Side-chain substitutions in a minibinder against a Micromonosporaceae protein

The target is a Micromonosporaceae protein annotated as "polyketide cyclase / dehydrase and lipid transport".

Target sequence: MRTLGIAYHRKVEIAAPAEEVARVLRDVAGWPRWNASVARLDRPASGALTVGETVRLKQHRLPENTWTVTRVDGAGFAWTATSPGVRTTGDHQVRPTGPGRSEATLTLRLDGPFARPTALVGGRLIRRYLDMEADGLRREAERDSAR

Starting binder sequence: SLEGQIATTEQAIRMYQQEAETIRRIFFAILEAGGEEEEDEVIDEPDDEEDFEGLSPLEIEALILSAVVVELIFEAGDLDDIKDELEEELEAAQ

All structures here are computer models, and the effects on binding are predicted from them rather than measured.

The first candidate changes binder isoleucine 73 to tyrosine, which is predicted to be tolerated. In the third helix, Ile73 rests against target Pro63, and the tyrosine also reaches target Ser83 and Pro84. The wider contact brings no clear benefit, so the starting design remains the reference, the best design so far.

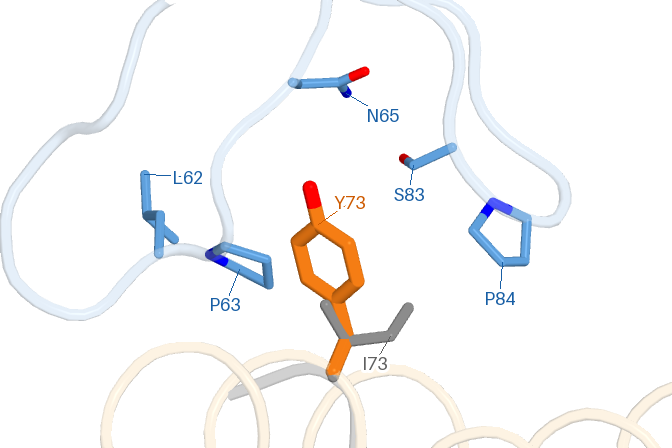
Binder isoleucine 73 to tyrosine, with the old side chain gray, the new one orange, and target residues including Pro63, Ser83 and Pro84 blue. Each close-up shows one of several predicted models, with close polar atoms joined by dashes; the text counts only contacts that most of the models share.

Changing binder glutamate 38 to glutamine leaves the modelled interface about level. This loop residue has no consistent partner, and the glutamine only grazes target Thr3. Elsewhere, binder Glu45 meets target Tyr8 and binder Asp51 gains a backbone hydrogen bond to target Arg116, but the reference stands.

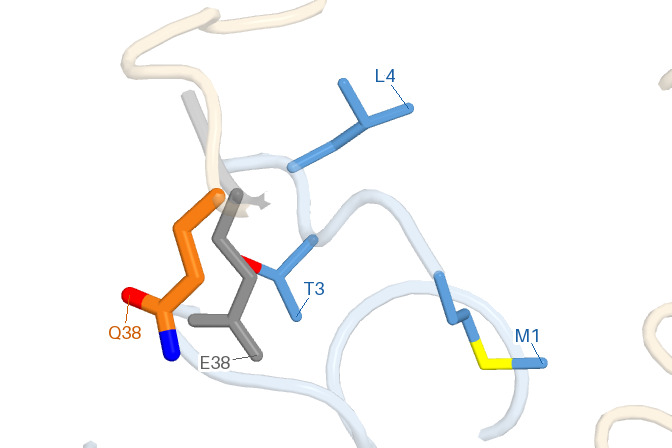
Binder glutamate 38 to glutamine, with target Met1, Thr3 and Leu4.

Aspartate 44 to glutamate, in the binder's strand, is predicted to be tolerated. Either acid hydrogen-bonds to target His9, which suggests that this contact can accommodate a longer side chain. The substitution is not kept.

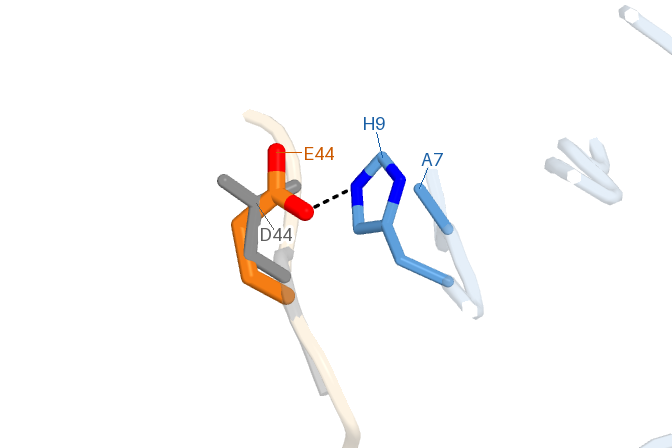
Binder aspartate 44 to glutamate, with target Ala7 and His9.

With binder glycine 77 changed to aspartate, the modelled interface deteriorates. Gly77, in the third helix, makes a backbone hydrogen bond to target Lys58. The candidate cannot be placed reliably on the target, so its contacts are unknown. One possibility is that the helix approaches too closely here to admit a charged side chain. Glycine stays.

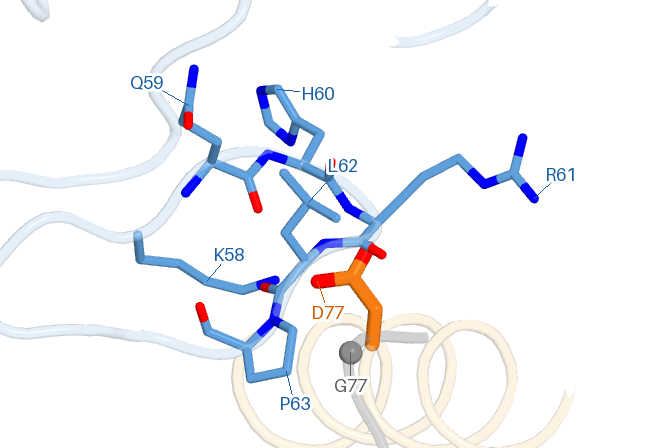
Binder glycine 77 to aspartate, overlaid on the reference pose, with target Lys58 through Pro63.

Arginine 24 to glutamine, in the binder's first helix, is predicted to be neutral. Both side chains lie against target Pro84 and Phe114, so the positive charge seems dispensable. Binder Glu39 and Glu41 gain salt bridges to target Arg2, while binder Leu63 loses touch with target Leu120. The reference is unchanged.

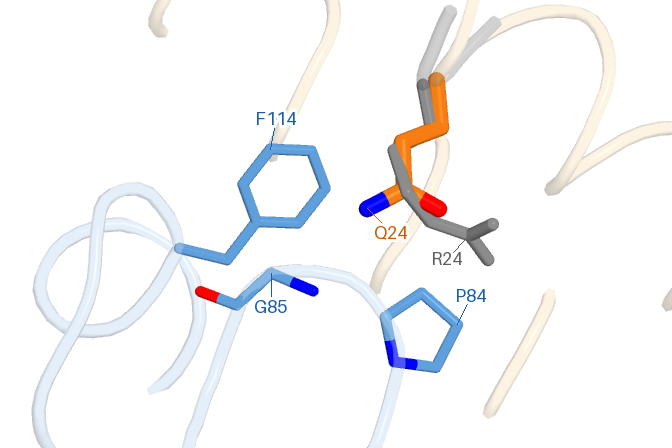
Binder arginine 24 to glutamine, with target Pro84, Gly85 and Phe114.

The modelled interface holds steady when binder isoleucine 43 is changed to tyrosine. Ile43 pairs the binder's strand with a target strand through backbone hydrogen bonds to Gly5 and Ala7. Tyr43 instead leans on target Gly5 and Arg109 and hydrogen-bonds to target Asp111. Binder Val42 also loses contact with target Gly5, and binder Glu45 loses its bond to the backbone of target His9. Gains and losses may cancel, and isoleucine is retained.

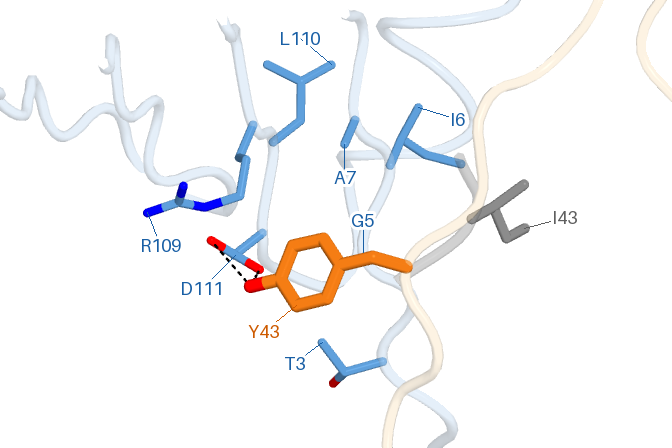
Binder isoleucine 43 to tyrosine, with target residues including Gly5, Ala7, Arg109 and Asp111.

Phenylalanine 27 to valine, in the binder's first helix, is predicted to be advantageous. The phenylalanine contacts target Met1, Pro113 and Phe114, whereas valine keeps only Phe114. The contacts alone do not explain the gain, though a smaller hydrophobic group may fit more easily beside this target loop. This candidate becomes the reference.

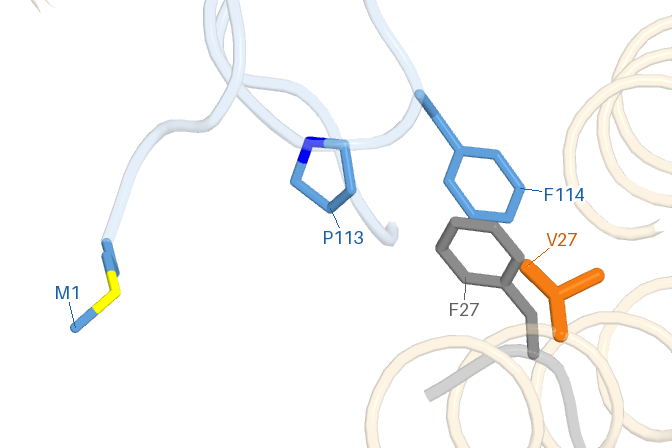
Binder phenylalanine 27 to valine, with target Met1, Pro113 and Phe114.

Changing aspartate 81 to glutamate in the binder's third helix is predicted to be damaging. Asp81 forms a salt bridge with target Lys58, sits against His60 and hydrogen-bonds to the backbone of Arg61. Glu81 has only a hydrogen bond to target His60. Since the charge is the same, the extra methylene probably carries the carboxylate out of position. Aspartate stays.

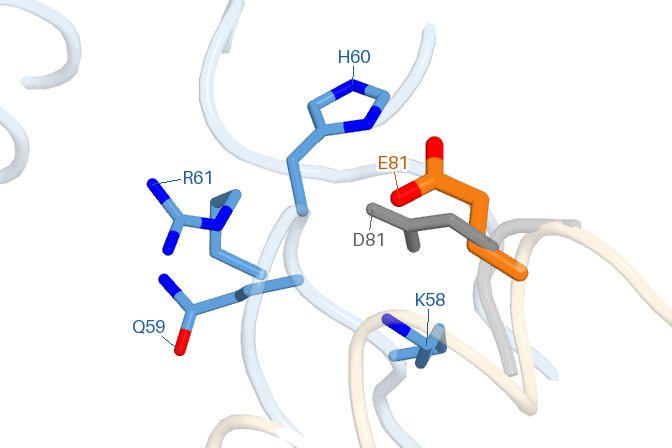
Binder aspartate 81 to glutamate, with target Lys58, Gln59, His60 and Arg61.

When aspartate 51 in the binder's second helix is changed to leucine, the modelled interface improves. The aspartate only brushes target Arg116. Leucine makes a backbone hydrogen bond to that residue and nestles against it and target Ala119 and Leu120. Binder Asp48 now also meets target Leu120, and binder Leu55 meets target Arg116. A nonpolar side chain plausibly suits this helical patch, where even the arginine offers a hydrocarbon stem. Leu51 joins Val27 in the reference.

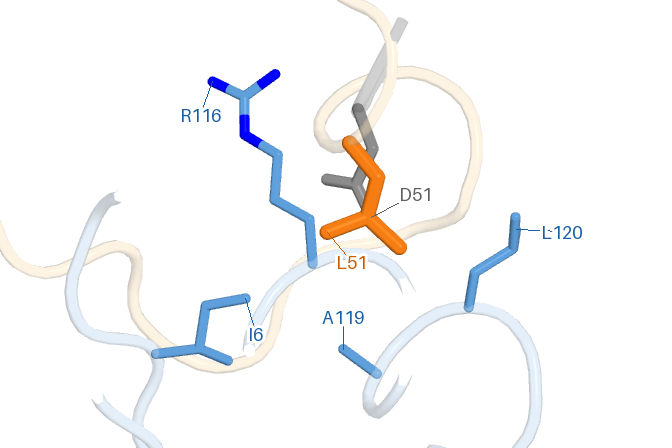
Binder aspartate 51 to leucine, with target Ile6, Arg116, Ala119 and Leu120.

Serine 66 to asparagine, in the binder's third helix, is predicted to be severely damaging. Both residues contact target Phe114 and Pro117, but with asparagine present, binder Val27 loses its contact with target Phe114. The larger polar group may crowd this hydrophobic surface and disturb the neighbouring packing. The substitution is dropped.

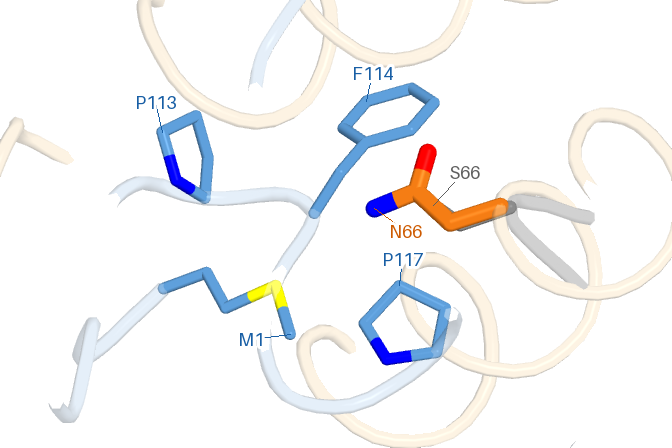
Binder serine 66 to asparagine, with target Met1, Pro113, Phe114 and Pro117.

Further along that binder helix, aspartate 80 to glutamate is predicted to be advantageous. Asp80 forms a salt bridge with target Arg40 and touches Lys58. Glu80 trades these for contact with target Pro63 and a hydrogen bond to the backbone of Glu64, while binder Val42 loses contact with target Ile6. In the starting model Asp80 lies near the like charge of target Glu64, so the longer reach may ease repulsion as well as supply a new bond. Glu80 is carried forward.

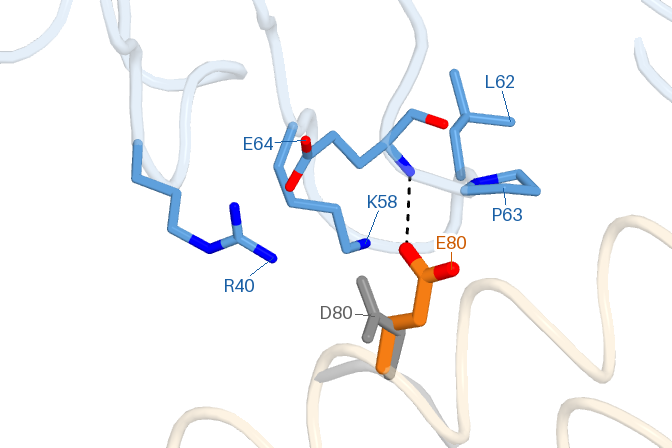
Binder aspartate 80 to glutamate, with target residues including Arg40, Lys58, Pro63 and Glu64.

Glutamate 36 to glutamine, in a binder loop, is predicted to be tolerated. Glutamine keeps the contact with target Met1 and adds a hydrogen bond to its backbone, and binder Val42 regains target Ile6. A bond to a potentially mobile chain end may be worth little. The reference keeps glutamate.

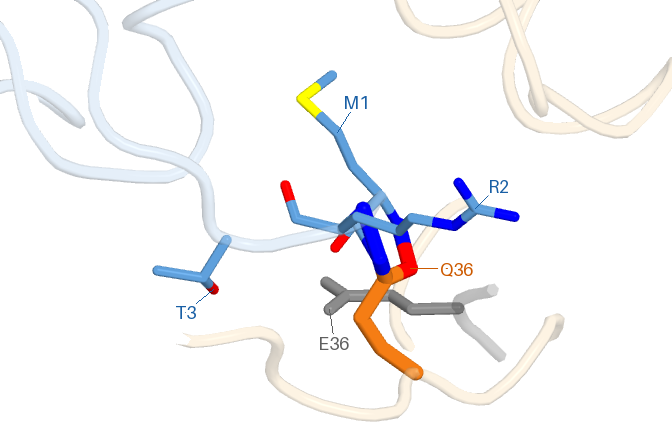
Binder glutamate 36 to glutamine, with target Met1, Arg2 and Thr3.

Changing the same glutamate 36 to arginine makes no appreciable difference to the modelled interface. The contact with target Met1 disappears, and arginine finds no lasting partner. Acidic, neutral and basic residues all fare alike, suggesting that this position contributes little. Glu36 remains.

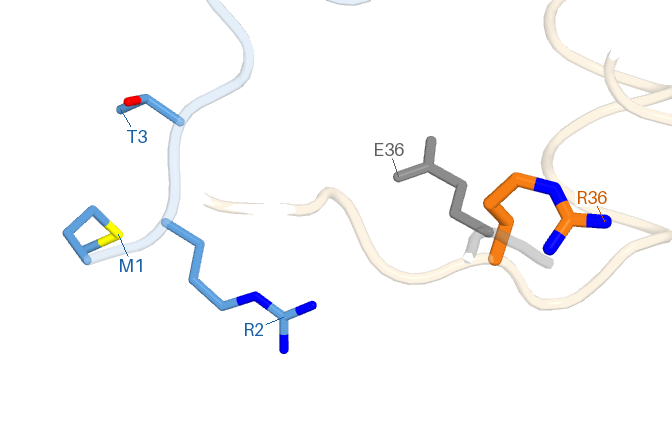
Binder glutamate 36 to arginine, with target Met1, Arg2 and Thr3.

With binder serine 66 changed to glycine, the modelled interface improves. Serine sits against target Phe114 and Pro117, whereas glycine merely skims them, and binder Phe28 gains contact with target Gly85. Taken with the asparagine result, this suggests that less bulk or polarity here lets the surrounding residues settle onto the target, even though glycine usually costs helix stability. Gly66 enters the reference.

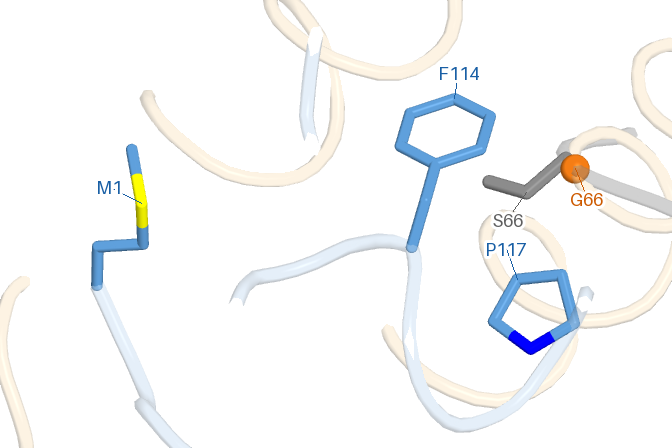
Binder serine 66 to glycine, with target Met1, Phe114 and Pro117.

Glutamate 53 to arginine, in a binder loop, is predicted to be tolerated. Either residue makes only glancing contact with target Arg116, probably too little for the charge reversal to matter. The substitution is not adopted.

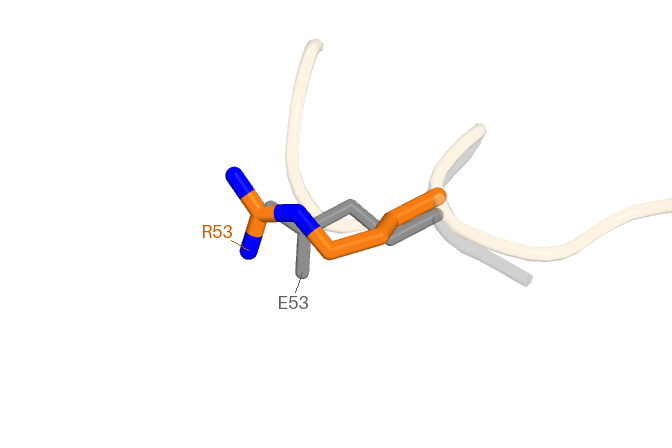
Binder glutamate 53 to arginine, with no target residue near enough to be drawn.

The best design overall combines phenylalanine 27 to valine, aspartate 51 to leucine, serine 66 to glycine and aspartate 80 to glutamate. Its interface is modelled with confidence and is predicted to be far better than that of the starting design.

Final binder sequence: SLEGQIATTEQAIRMYQQEAETIRRIVFAILEAGGEEEEDEVIDEPDDEELFEGLSPLEIEALILGAVVVELIFEAGDLEDIKDELEEELEAAQ

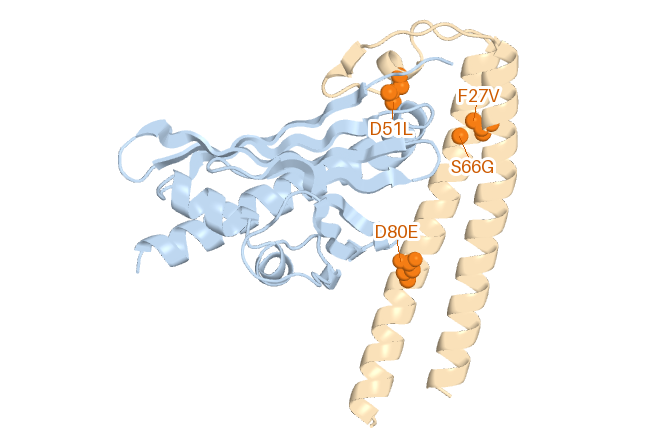
The whole final complex, with the target pale blue, the binder pale orange and the side chains that differ from the start as orange spheres.

The predictions favor a binder that covers the target's largely hydrophobic stretch from Pro113 to Leu125 with nonpolar side chains of suitable size. Binder Val27, Phe28, Leu51, Phe52, Leu63, Val69, Val70 and Phe74 carry this contact in the model, although among these only positions 27 and 51 are varied. Valine is preferred to phenylalanine at 27, and leucine to aspartate at 51. Nearby, position 66 does best with glycine and far worse with asparagine.

Along target Lys58 to Glu64, the predictions favor precise reach: glycine rather than aspartate at binder position 77, the longer glutamate at 80 and the shorter aspartate at 81. The final model also has a salt bridge from binder Asp84 to target Arg40, and backbone pairing of binder Glu41, Ile43 and Glu45 with target Gly5 and Ala7. The substitutions tried at binder positions 24, 36, 38, 43, 44, 53 and 73 make little predicted difference, even when they add contacts. What the models disfavor is added bulk at 66, an acidic side chain at 77 and a lengthened acid at 81.